# Shaping a minibinder against a cupin domain

The target is a cupin type-2 domain-containing protein from Actinomycetes, possibly just one domain of it: MAISETQIDNGIFRVTKWVIEPGGAIPMHRHEFEYVVVPLVNDTMYVTNADGSEIAAELRIGQSYTRPAGAEHTVANRGTATIVFVETEKLS

The starting design is a 67-residue minibinder: SMERLRRQIRSNRAWLERTAAAARRQGGEEGRRVQREASDLMRDLAKAKNREEFRRIFRKVDAMQPF

Backbone model:
Amino acid sequence: MAISETQIDNGIFRVTKWVIEPGGAIPMHRHEFEYVVVPLVNDTMYVTNADGSEIAAELRIGQSYTRPAGAEHTVANRGTATIVFVETEKLS
Amino acid sequence: SMERLRRQIRSNRAWLERTAAAARRQGGEEGRRVQREASDLMRDLAKAKNREEFRRIFRKVDAMQPF
Repeated sequence: MAISETQIDNGIFRVTKWVIEPGGAIPMHRHEFEYVVVPLVNDTMYVTNADGSEIAAELRIGQSYTRPAGAEHTVANRGTATIVFVETEKLS
Repeated sequence: SMERLRRQIRSNRAWLERTAAAARRQGGEEGRRVQREASDLMRDLAKAKNREEFRRIFRKVDAMQPF
């Protein structure tokens, strides 16, 4: 199971906290805006693009990164620990 | 839509420019690899003429793991 909580949505930034339980996944979704990922755990998540290609994305606490707009993918937790990160989208 | 595509092109170009600059500043073998990869994709993006070519480039950008 994956749960989201939108914490801020002020027309400039939208901040969403994601929690993915072991074996859970965020279903296919498209990122309409450039975003920052802020990991809150050390772990690996599996990002599967719409064309079936897959990346093992490493998450490290305190090591945030950005991604451009337009990606469409699922995000899976195939491990035994809960994955937690915050996404901040630049809306404008 | 054309609006969505234009936003995605703009976002990817800006992201690649910033990534190349950061890679150049970092230096080393990894910095040079990322800089070359970003530069190649920026060139491809500038030459793309249709939705299918853009989509192919976006997937390569999505697969980048800079640093």

The site centres on target residues Thr66 to Gly70, which offer backbone hydrogen bonds and the nonpolar ring of Pro68. The binder's first and third helices meet this stretch, and its arginines pair with target Glu32, Glu34 and Asp51. All structures and binding outcomes here are computed, and would take experiments to confirm.

Each mutant is compared with the parent, the best design so far. Changes are always in the binder, and target residues are marked as such.

## Mutant 1

What do p.Arg4Glu, p.Gln8Val and p.Glu37Gln do?

Result: The modelled interface improves, and this becomes the parent. In the first helix, Glu4 replaces a like-charge encounter with target Arg30 with a salt bridge. Val8 gives up a hydrogen bond to target Gly70, while position 37, in the second helix, has no lasting contact. The binder shifts, bringing Phe58 against target Pro68 to Gly70. Charge pairing may help, but no change is tested alone.

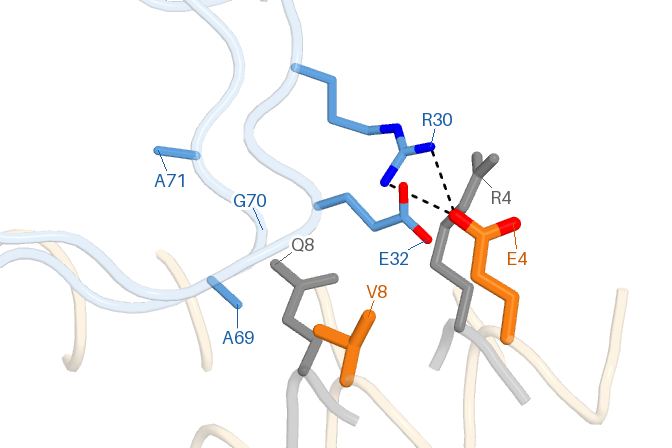
Changes p.Gln8Val and p.Arg4Glu, old side chains gray and new ones orange, with target Arg30, Ala69 and Gly70 in blue. The close-ups each come from a single predicted structure, whose polar contacts are dashed; the text follows the consensus of the predictions, so the two can differ.

## Mutant 2

How does the first helix respond to p.Glu4Asp, p.Val8Ser, p.Ser11Phe and p.Arg18Lys?

Result: The mutant ranks far lower. The shorter Asp4 loses the bridge to target Arg30, and Ser8 makes no stable contact, though Lys18 still pairs with target Glu34. Phe11 lies against target Ala69 and Gly70, where its bulk may explain why the binder moves and Asn12 and Phe58 lose contacts.

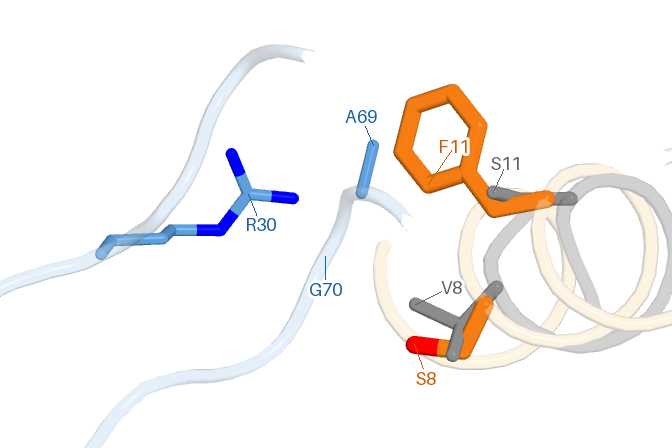
Changes p.Ser11Phe and p.Val8Ser near target Arg30, Ala69 and Gly70, with the old binder overlaid on the new pose.

## Mutant 3

What follows from p.Glu4Arg, p.Ala63Asn and p.Gln65Pro?

Result: The modelled interaction gets weaker. Arg4 again faces the positive target Arg30, and Phe58 leaves target Pro68 and Ala69 as the pose shifts. In the third helix, Asn63 adds hydrogen bonds to target Asn49 and Ser53, where alanine had no contact. Pro65, in the tail, only grazes the target.

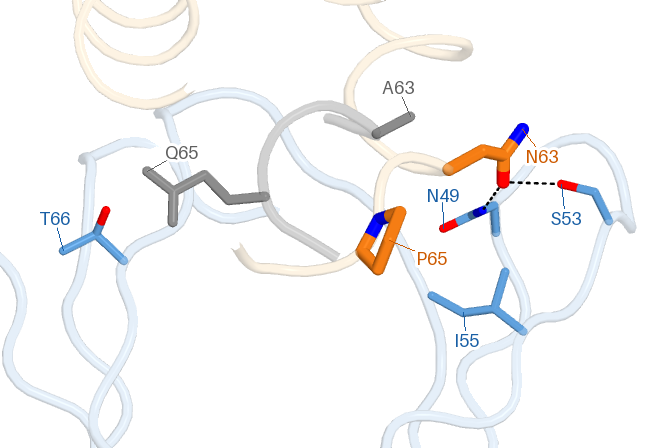
Changes p.Ala63Asn and p.Gln65Pro with target Asn49, Ser53, Ile55 and Thr66.

## Mutant 4

What about p.Ser11Tyr, p.Val61Ile and p.Phe67Tyr?

Result: The modelled interface deteriorates sharply. Tyr11 reaches target Phe33 and Ala69, and Tyr67 keeps its predecessor's packing while adding a hydrogen bond to target Arg67. However, Ile61 loses target Pro68, and Trp15 loses contacts with target Glu34 and Thr66. As in mutant 2, a ring at position 11 may be too large.

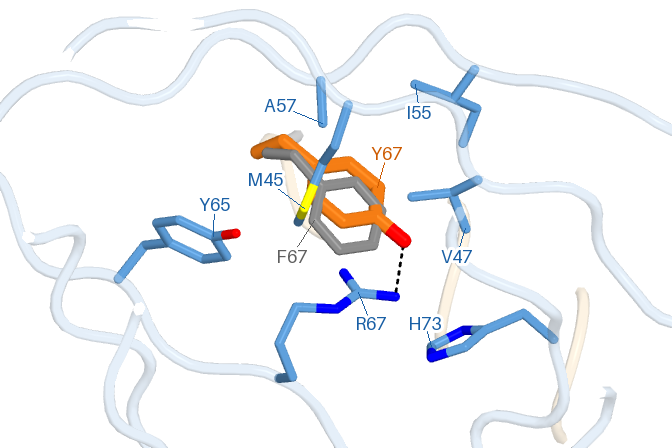
Change p.Phe67Tyr among target Val47, Ile55, Ala57, Tyr65 and Arg67.

## Mutant 5

How do p.Asn12Val, p.Trp15Phe and p.Met64Leu fare?

Result: By the model, binding is far less likely. No reliable pose emerges, so only the old contacts offer clues. Valine cannot reproduce Asn12's side-chain hydrogen bond to target Ala69, and phenylalanine lacks the ring NH that Trp15 can offer target Thr66. Met64 has no lasting contact in the parent.

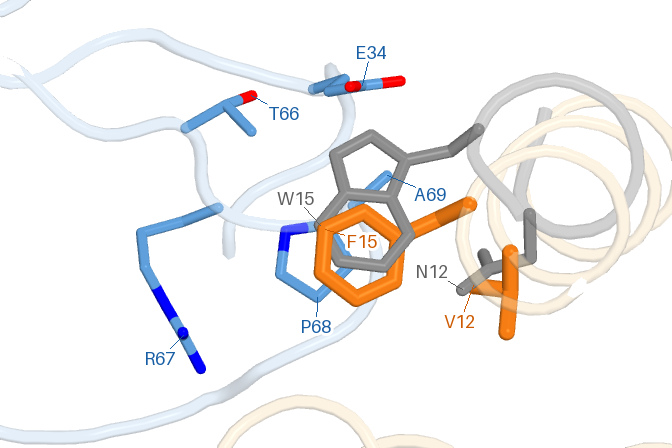
Changes p.Trp15Phe and p.Asn12Val with target Glu34 and Thr66 to Ala69.

## Mutant 6

What happens with p.Glu4Arg, p.Asn12Gln, p.Ala63Asn and p.Phe67Tyr?

Result: This mutant ranks higher and becomes the parent. In a shifted pose, Arg4 pairs with target Glu32, although it remains near target Arg30. Gln12 keeps the hydrogen bond to the backbone of target Ala69 and adds packing against target Pro68. Asn63 bonds to target Asn49 and Ser53 and rests on target Ile55, while Tyr67 leaves the surface.

Arg4 and Asn63 also occur in the lower-ranked mutant 3, so their value seems to depend on the accompanying changes.

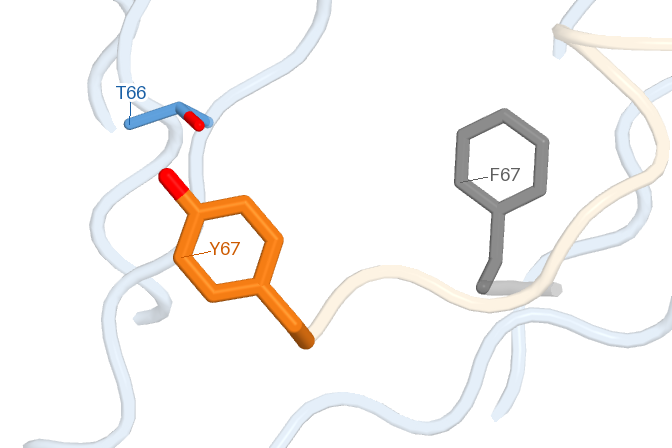
Change p.Phe67Tyr with target Thr66, the old binder overlaid on the new pose.

## Mutant 7

What does p.Pro66Met do alone?

Result: The modelled interaction weakens. Pro66, in the tail, sits against target Tyr65 and Arg67, whereas methionine only brushes that arginine. Proline's rigid ring probably both fits the aromatic surface and steadies the tail.

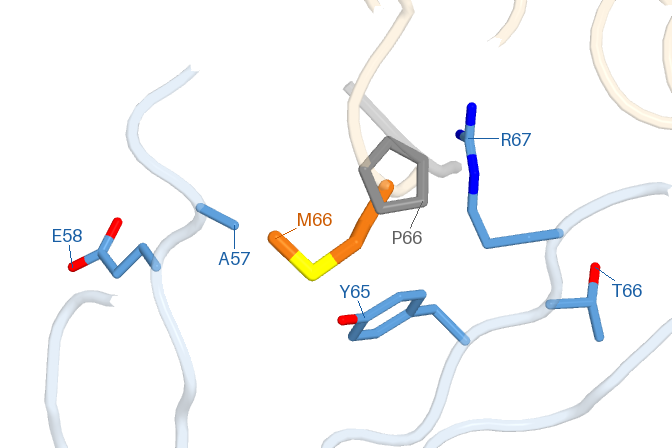
Change p.Pro66Met beside target Ala57, Tyr65 and Arg67.

## Mutant 8

What is the effect of p.Ala22Lys?

Result: The modelled interface improves, and the change is carried forward. Neither residue at this first-helix position makes lasting contact with the target. Elsewhere, Val61 trades a backbone hydrogen bond to target Arg67 for packing against target Pro68, and Arg4 loosens from target Glu32. These contacts do not readily explain the gain.

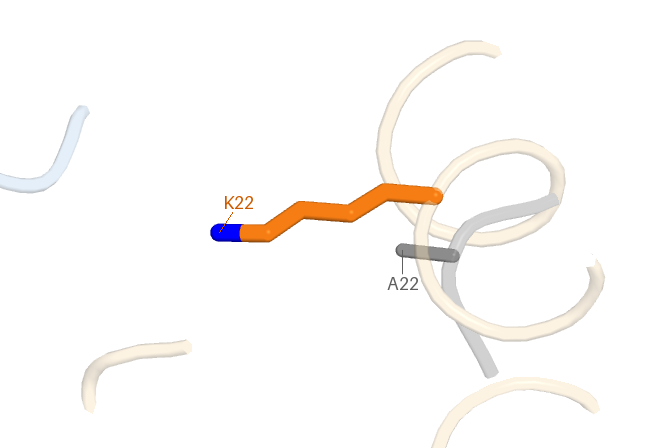
Change p.Ala22Lys, with no target residue close enough to draw.

## Mutant 9

How does the design fare with p.Val8Gln, p.Trp15Phe and p.Asn63Ala?

Result: It ranks lower. Gln8 adds contact with target Gly70. Phe15 still covers target Arg67 and Pro68 but loses the hydrogen bonds to target Thr66, and Ala63 forfeits those to target Asn49 and Ser53. Arg18's salt bridge also goes. The missing polar contacts are a plausible shared cause.

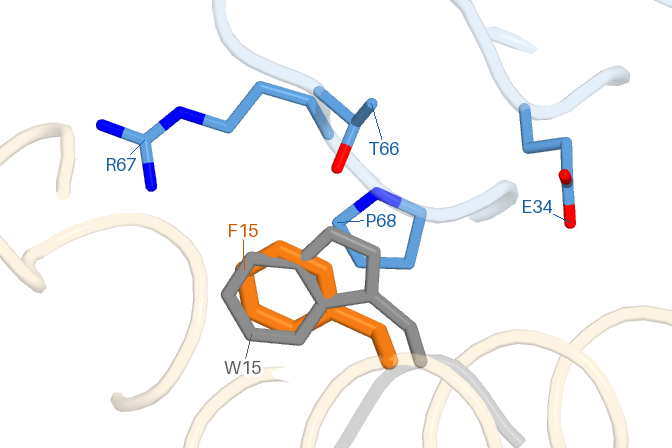
Change p.Trp15Phe with target Glu34, Thr66, Arg67 and Pro68.

## Mutant 10

What comes of p.Phe58Ser in the third helix?

Result: The mutant is much less likely to bind, by the model. Phe58 only skims target Gly70, serine has no lasting contact, and Val61 and Asp62 actually gain bonds to target Arg67. The contacts leave the drop unexplained; perhaps the ring supports the binder's own fold.

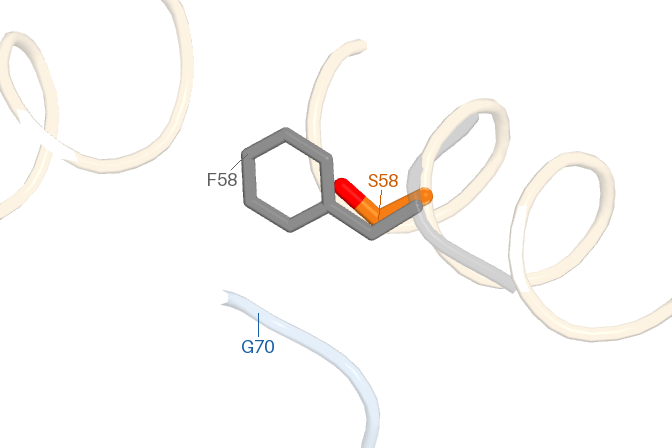
Change p.Phe58Ser near target Gly70.

## Mutant 11

What do p.Gln12Asn, p.Gln26Arg, p.Ile57Val and p.Gln65Glu do together?

Result: The ranking is essentially unchanged, and the parent stays. Asn12 preserves the packing against target Pro68 and the hydrogen bond to target Ala69, suggesting that either amide serves. Positions 26 and 57 remain out of contact, and position 65 stays peripheral.

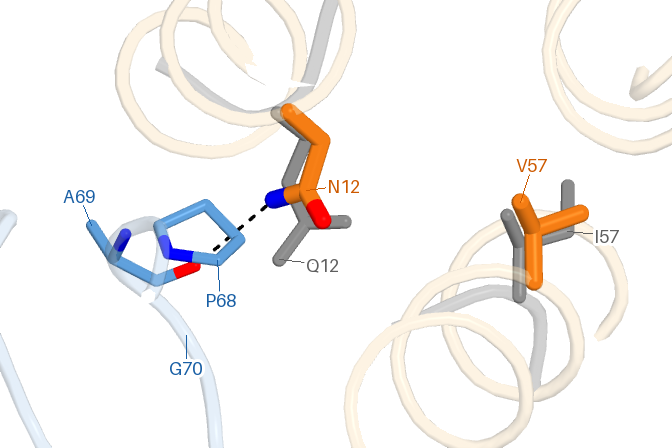
Changes p.Gln12Asn and p.Ile57Val with target Pro68, Ala69 and Gly70.

## Mutant 12

What about p.Val8Gln, p.Gln12Val and p.Pro66Ala?

Result: The modelled interaction gets much weaker. Position 8 moves its contact from target Ala69 to Gly70. Val12 still meets target Pro68 but loses the hydrogen bond to target Ala69, and Ala66 retains target Tyr65 but not Ala57. Arg59 also loses its hold on target Asn49 and its bridge to target Asp51, so the cost may be spread across the interface.

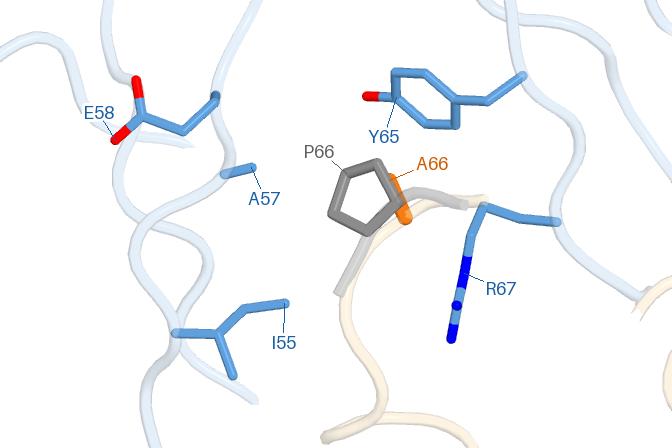
Change p.Pro66Ala near target Ala57, Tyr65 and Arg67.

## Mutant 13

How do p.Val8Gln, p.Gln12Asn and p.Ser39Asn affect the design?

Result: It ranks far lower. Gln8 leaves target Ala69 for Gly70 and bonds to target Arg30, Asn12 keeps the existing contacts, and position 39 stays off the interface. Meanwhile, Arg59 loses target Asn49 and Asp62 loses target His73. Since Asn12 is tolerated in mutant 11, Gln8 is a reasonable suspect, though it is not isolated.

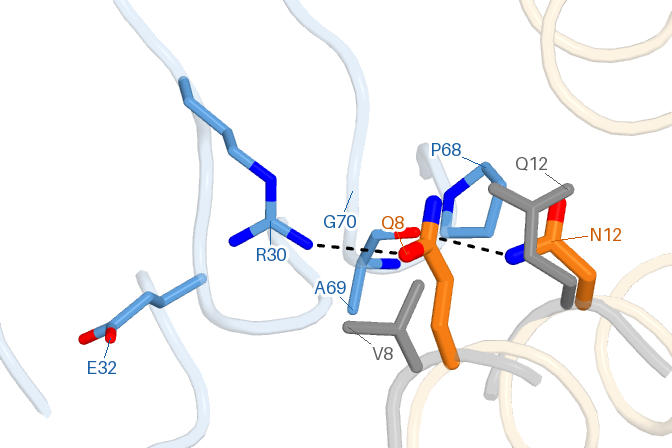
Changes p.Gln12Asn and p.Val8Gln with target Arg30, Pro68, Ala69 and Gly70.

## Mutant 14

What follows from p.Arg4Glu, p.Trp15Lys, p.Arg59Glu and p.Asp62Arg?

Result: The modelled interface deteriorates severely, leaving no dependable pose. In the parent, Trp15 covers target Thr66 to Pro68, Arg59 pairs with target Asp51, and Asp62 bonds to target His73, while Arg4 contributes little contact. Removing the broad ring and reversing the third-helix charges plausibly disrupts both contacting helices.

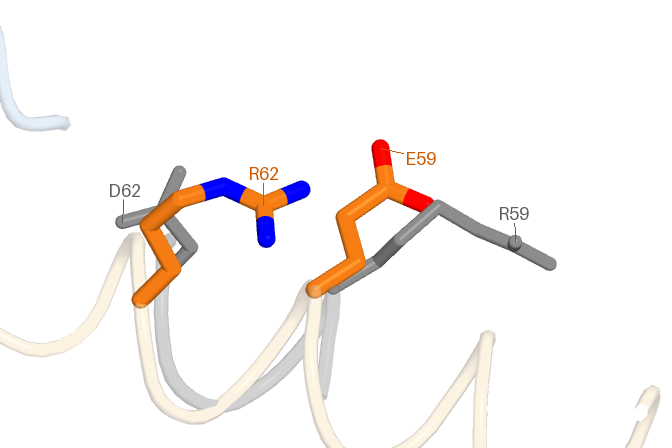
Changes p.Asp62Arg and p.Arg59Glu, the old binder overlaid on the new pose, with no target residue close enough to draw.

## Mutant 15

What happens with p.Arg59Lys, p.Asp62Thr, p.Met64Glu and p.Gln65Arg?

Result: Binding is far less likely by the model, which cannot place the binder with confidence. Lysine keeps the charge of Arg59 but may not reproduce its fit against target Asn49 and Asp51. Asp62's bond to target His73 and Met64's backbone bond to target Arg67 may also suffer, whereas Gln65 has only glancing contacts to lose.

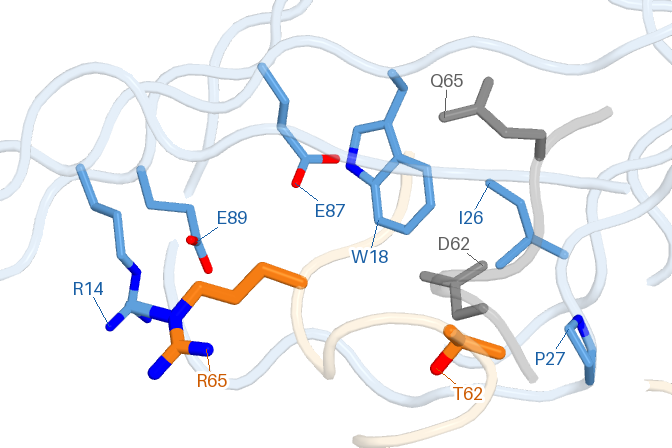
Changes p.Gln65Arg and p.Asp62Thr with target Arg14, Trp18, Glu87 and Glu89, the old binder overlaid on the new pose.

## Mutant 16

How do p.Gln12Val, p.Trp15Phe and p.Pro66Ala fare?

Result: The mutant ranks much lower, and its placement is uncertain. The changes remove side-chain donors for hydrogen bonds to target Ala69 and Thr66, along with the ring resting on target Ala57 and Tyr65. Each appears in an earlier lower-ranked mutant, and their costs may add up.

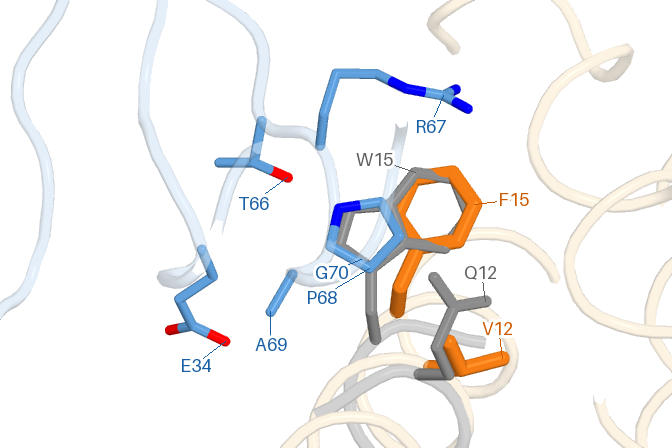
Changes p.Trp15Phe and p.Gln12Val with target Glu34 and Thr66 to Gly70.

## What does this target want from a binder?

The best design is mutant 8, which ranks far above the start and has a confidently predicted interface: SMERLRRVIRSQRAWLERTAAKARRQGGEEGRRVQRQASDLMRDLAKAKNREEFRRIFRKVDNMQPY

It carries p.Gln8Val, p.Asn12Gln, p.Ala22Lys, p.Glu37Gln, p.Ala63Asn and p.Phe67Tyr, with position 4 back to arginine.

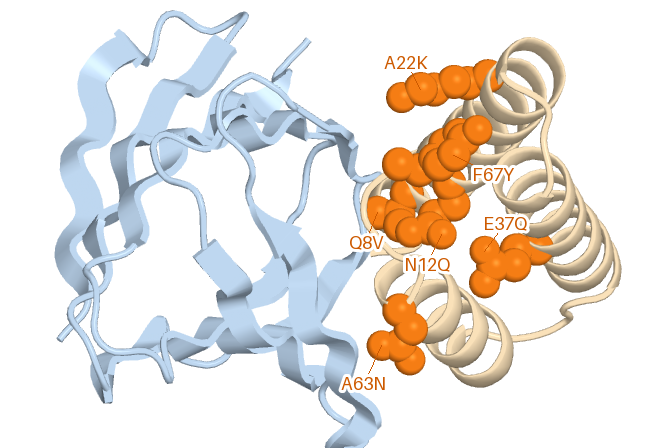
The final complex, target pale blue and binder pale orange, with side chains that differ from the start as orange spheres.

In the first helix, the predictions favor close packing and hydrogen bonds along target Thr66 to Ala69: compact Val8, small Ser11, an amide at position 12 and tryptophan at 15. Arg7 and Arg18 supply positive partners for target Glu32 and Glu34.

In the third helix and tail, they favor Arg59 beside target Asp51, Val61 on target Pro68, Asp62 at target His73, Asn63 at target Asn49 and Ser53, and Pro66 against target Tyr65. Single changes support Pro66, Phe58 and Lys22, although the last two have little or no target contact. The other preferences are inferred from contacts and combined changes.

The predictions argue against aromatic rings at position 11, glutamine at 8, removing the hydrogen-bonding groups at 12 and 15, and replacing the charged residues at 59 and 62. A new local contact often comes with losses elsewhere, so each change needs judging across the whole modelled interface.